# Designing a minibinder against a polyketide cyclase

The target is a polyketide cyclase from Phycisphaerae bacterium.

Target sequence: MPSFEITRIVDASVQRVFDVFTDIDNLGNYCKDIVKIEHLTAGPIAAGTKFKETRQVFGRESTETLTVEEFDPPDHWAISGEFGGMVFMTRFDLQPEGDGTRLIVRTTVKPTNPLAWIMSLFSPLFMGSMKKAMKRETDIFASVADGTWTDPDVEESDESESAD

Starting binder: DLVEELIDIAKEIRDAFENKGKDPSELLKLFRKFEDAIKNGMKSTKDPKEKKEYKDMLPMNRFMRDMVLDDLEDDDDDDDDDDDDDDD

All structures here are computer models, and every effect on binding is predicted from them rather than measured.

## Binder helices 1 and 3 along the target's helical surface

The first candidate edits the binder from Y to Q at position 54, M to F at 57, D to S at 71 and D to G at 83. The modelled interaction gets weaker. On helix 3, F57 keeps the target's L115 and M119 and adds A116, while Q54 still meets L115. The edits at 71 and 83 remove salt bridges to the target's K132 and K131. Lost charge pairing or a stiff ring at 57 could be responsible. The starting design stays.

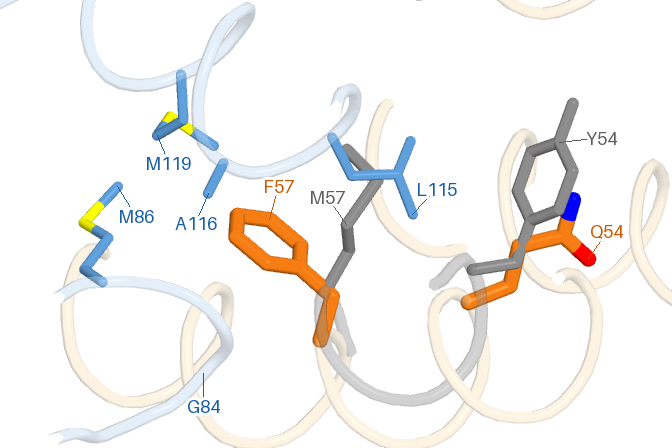
M to F at position 57 and Y to Q at 54 near target L115, A116 and M119, with old side chains gray, new ones orange and target residues blue. Only one of the repeated predictions is pictured each time, with dashes for its possible hydrogen bonds; a bond that most other predictions lack is treated as absent in the text.

With L to Y at position 6, R to K at 14, N to Q at 61 and M to Q at 67, the modelled interaction is about the same. On helix 1, Y6 gains a hydrogen bond to the backbone of target L115. On helix 3, polar Q67 gives up the methionine's contacts with target F58, F126 and A133, and Q61 leaves M119. Gains and losses may cancel, and none of the edits is kept.

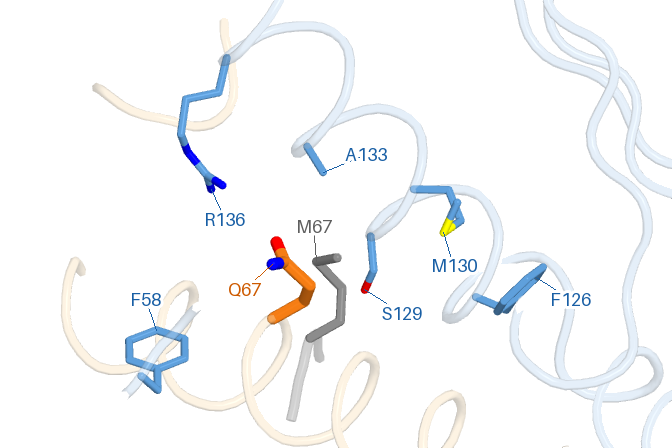
M to Q at position 67, with target F58, F126, S129 and A133.

K to Q at position 11, on its own, leaves the modelled interaction essentially unchanged. Both polar side chains only graze the target's L121 from helix 1, so the charge here seems to matter little. The binder keeps K11.

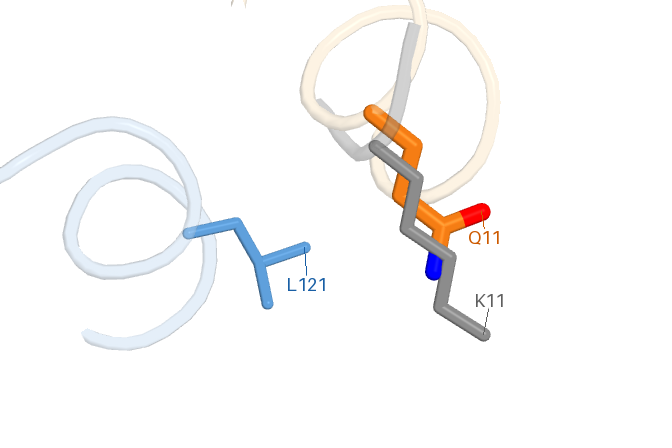
K to Q at position 11, beside target L121.

The next candidate combines A to T at position 10, E to F at 53 and D to R at 82, and the modelled interaction weakens. T10 still lies against target L121 and F122, but F53 loses target N113. The binder's L6 and F34 also come away from target I118, and its Y54 from L115. Position 82 has no lasting contact in either form. A branched threonine may need more room than the alanine's site offers, though its effect is not isolated. The edits are dropped.

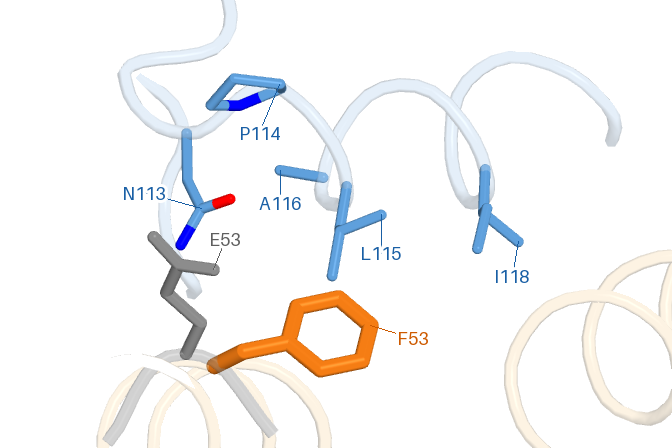
E to F at position 53, near target N113, P114 and L115.

K to R at position 11, E to K at 53, D to E at 66 and D to S at 70 make no clear difference to the modelled interaction. E66 preserves the salt bridge to target R60, and S70 still touches target F58. K53 holds target N113 but lets go of L115, while R11 finds no steady partner. The new residues largely repeat the old roles and are not kept.

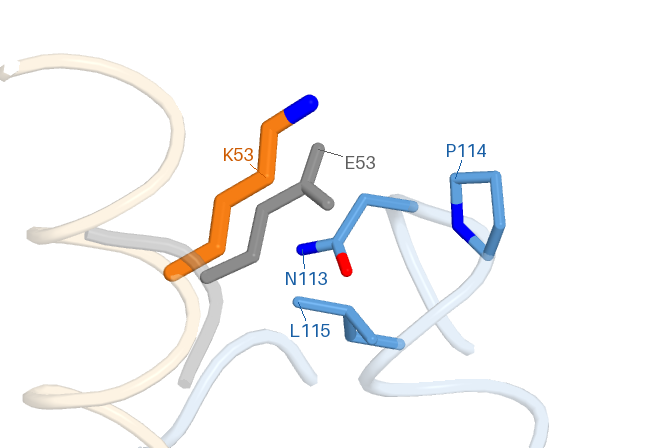
E to K at position 53, with target N113, P114 and L115.

After R to M at position 14, the modelled interaction holds level. The methionine stays on target F122 and extends to P124. Arginine's long hydrocarbon stem may already supply most of the useful packing at this spot on helix 1, and R14 remains.

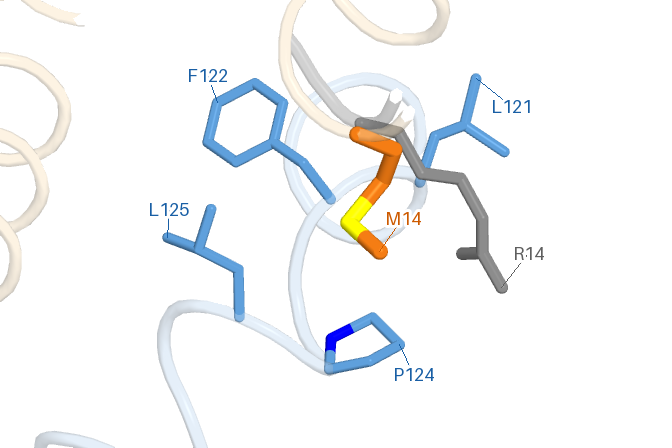
R to M at position 14, near target L121, F122, P124 and L125.

F to Y at position 17, E to L at 50 and D to L at 70 leave the modelled interaction much as it was. Y17 adds target P124 to its contact with L125, L50 settles against target L115, and L70 stays on target F58. Elsewhere, the binder's F63 trades target F58 for S129 and M130, and its N61 and M64 lose M119. The added nonpolar surface brings no net predicted gain, so the edits are set aside.

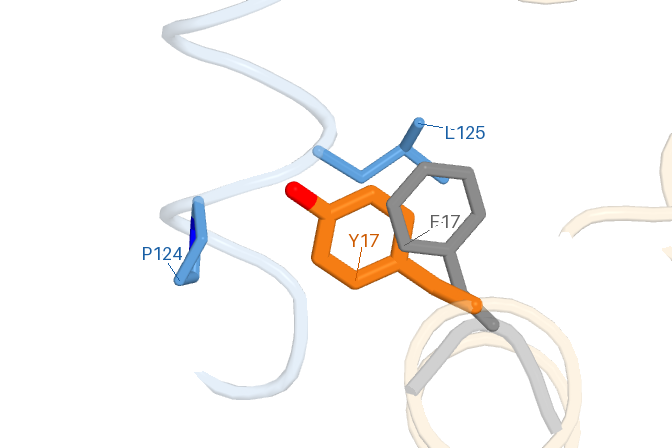
F to Y at position 17, beside target P124 and L125.

## Binder helix 3 against the target's strands and loops

This candidate carries I to L at position 13, M to F at 60 and M to F at 64. Its modelled interaction is on a par with the best design so far. F60 meets the same target residues as the methionine: F83, G84, M86, F88 and M119. F64 keeps target F126 but exchanges M119 and F122 for F88 and M130, and L13 adds target L125. This hydrophobic patch appears to accept rings as well as flexible chains. Nothing is carried forward.

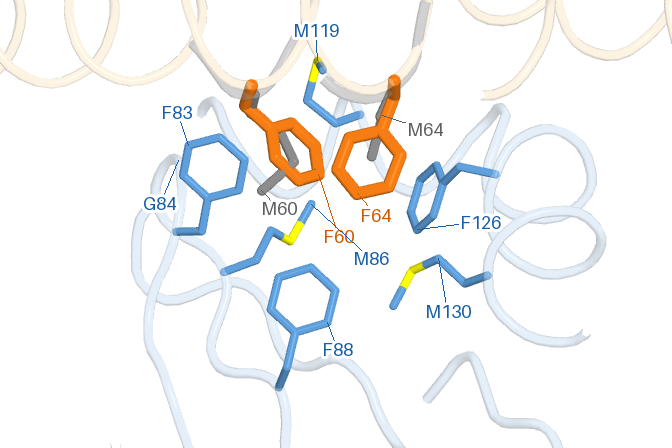
M to F at positions 60 and 64, among target F83, F88, M119, F126 and M130.

Y to D at position 54, P to F at 59, N to H at 61 and F to V at 63 make the modelled interaction much weaker. The binder's F63 spans target F58, F83 and F126, whereas the short valine reaches only V57. D54 hardly reaches target L115, F59 leaves target F83 for R60, and H61 stays on target M119. The loss of hydrophobic packing along helix 3 is a likely cause, and the candidate is discarded.

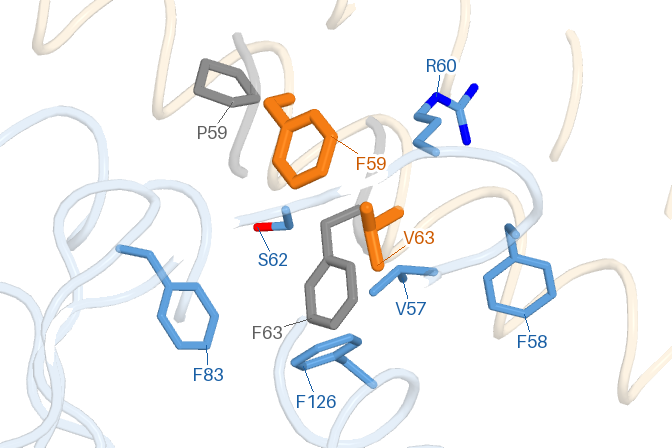
F to V at position 63 and P to F at 59, with target V57, F58, R60, F83 and F126.

With F to L at position 31, D to P at 56 and D to N at 83, the modelled interaction stays about even. L31 on helix 2 no longer reaches target F122, P56 still rests against target G84, and N83 on helix 4 loses the salt bridge to target K131. Neither lost contact seems essential in this combination. The starting design is still the best so far.

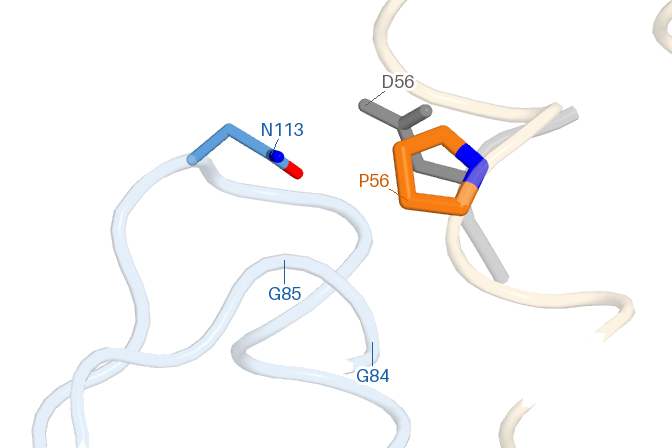
D to P at position 56, near target G84, G85 and N113.

P to K at position 59, with no other edit, strengthens the modelled interaction. The lysine keeps the proline's contact with target F83 and adds a salt bridge to target E64. The binder's R62 also ceases to sit close to the like-charged target R60. Better charge pairing may explain the gain, and removing a proline from within helix 3 may help too. K59 becomes part of the best design so far.

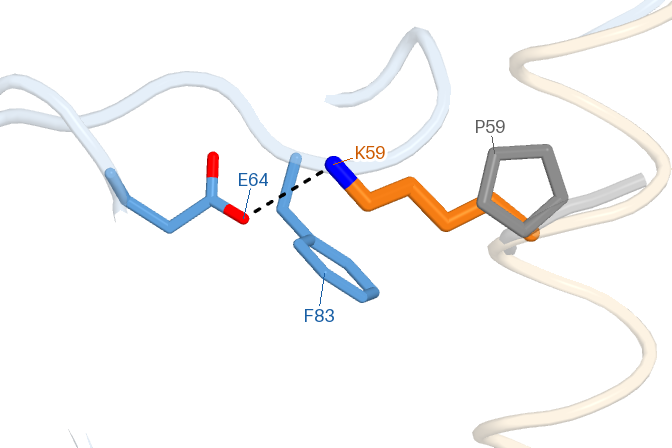
P to K at position 59, with target E64 and F83.

## The hydrophobic face across target F122, M119 and F83

Building on K59, a candidate adds A to L at position 10, F to Y at 31 and F to I at 63. The modelled interaction gets weaker. I63 retains target F83 but loses V57, F58 and F126, echoing the valine there. L10 loses target L121, Y31 and the binder's I13 leave target F122, and its L6 and F34 leave I118. Those I118 contacts also vanish in the candidate with T10, which suggests that a larger residue at 10 props the surfaces apart. These edits are not kept.

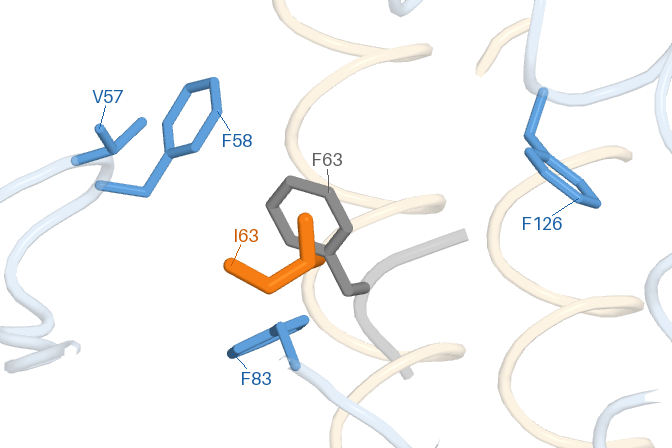
F to I at position 63, among target V57, F58, F83 and F126.

L to R at position 6, R to F at 14, M to Y at 57 and D to R at 70 weaken the modelled interaction sharply. The binder shifts on the target. Y57 forms hydrogen bonds to target N113 and the A116 backbone, but it loses I118, as do R6 and the binder's F34. F14 adds target P124, and R70 pairs with target D33 while approaching the like-charged R136. The new polar contacts apparently fail to make up for the disturbed packing, and the best design so far stands.

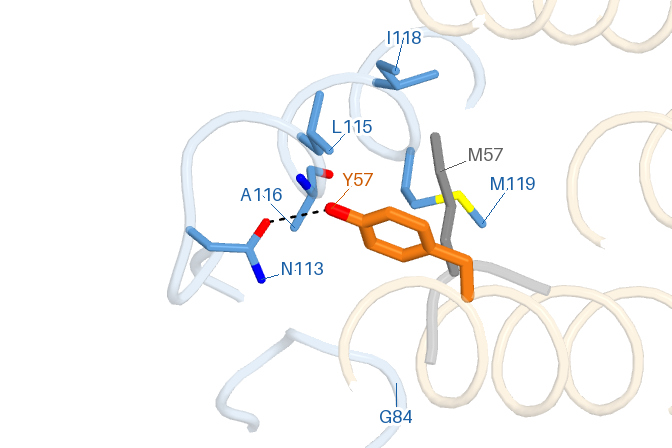
M to Y at position 57, near target N113, L115, A116 and I118.

With K to L at position 11, E to Q at 53, M to F at 60 and D to R at 66, the modelled interaction gets stronger. L11 rests against target L121, which the lysine only brushes, and Q53 touches target L115 as well as N113. F60 trades target M86 and F88 for F126. R66 replaces a salt bridge to target R60 with a contact between like charges, so improved nonpolar packing may be outweighing an electrostatic cost. No single edit can be credited, and all four are carried forward.

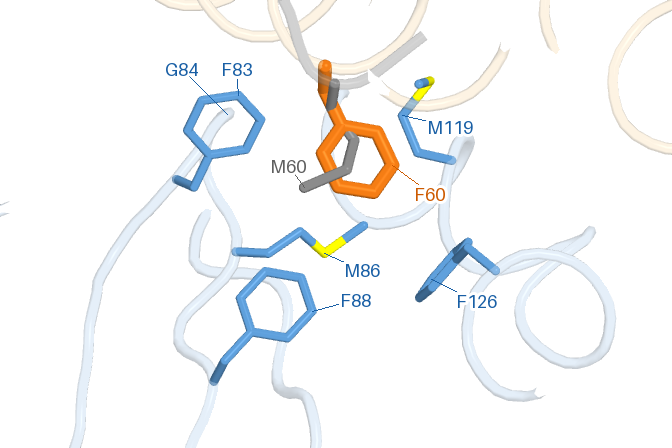
M to F at position 60, among target F83, G84, M119 and F126.

F to M at position 63, D to E at 71 and D to N at 85 give a stronger modelled interaction, and all three are kept. M63 touches the same target residues as the phenylalanine: V57, F58 and F83. By now D71 only skims target S129, and neither E71 nor N85 has a steady partner. The contacts do not explain the gain, though a flexible methionine might fit the site more closely.

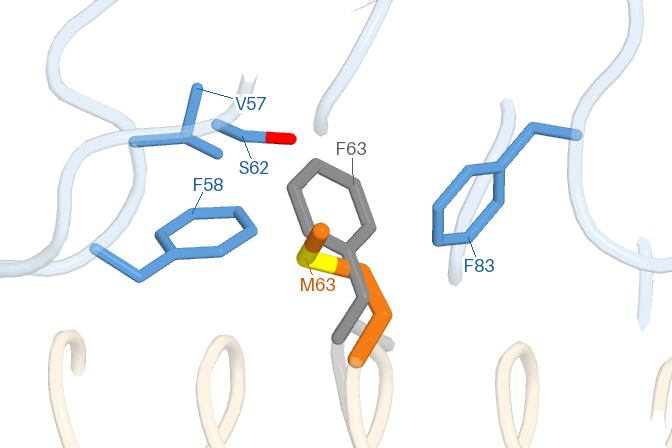
F to M at position 63, with target V57, F58, S62 and F83.

## The interface as a whole

The best design overall carries L11, Q53, K59, F60, M63, R66, E71 and N85. Its modelled interaction is much stronger than the starting design's, and its interface is predicted with confidence.

Final binder: DLVEELIDIALEIRDAFENKGKDPSELLKLFRKFEDAIKNGMKSTKDPKEKKQYKDMLKFNRMMRRMVLDELEDDDDDDDDDDDNDDD

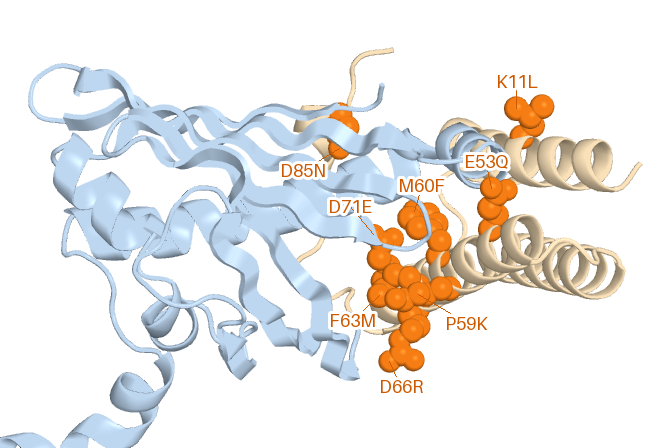
The whole final complex, with the target pale blue, the binder pale orange and side chains that differ from the start as orange spheres.

The predictions favor a broad nonpolar face over the target's I118, L121, F122 and L125, supplied by the binder's L6, I7, A10, L11, I13, R14, F17, F31 and F34. Position 10 appears best kept small. On helix 3, they favor keeping Y54 against target L115 and a flexible M57 against L115, I118 and M119. Large hydrophobic side chains at binder positions 60, 63, 64 and 67 cover the target's F58, F83 and F126, with methionine or phenylalanine suiting 63.

Lysine at 59 is the only edit with a predicted benefit in isolation, although its salt bridge to target E64 does not persist in the final model. The starting salt bridges to target R60, K131 and K132 are absent too, and seem dispensable.

The predictions lean against valine or isoleucine at binder position 63, aromatic rings at 57, larger residues at 10, smaller polar residues at 54 and arginine at 6. Each of these warnings is an inference from candidates with several edits, most of which lose hydrophobic packing against the target.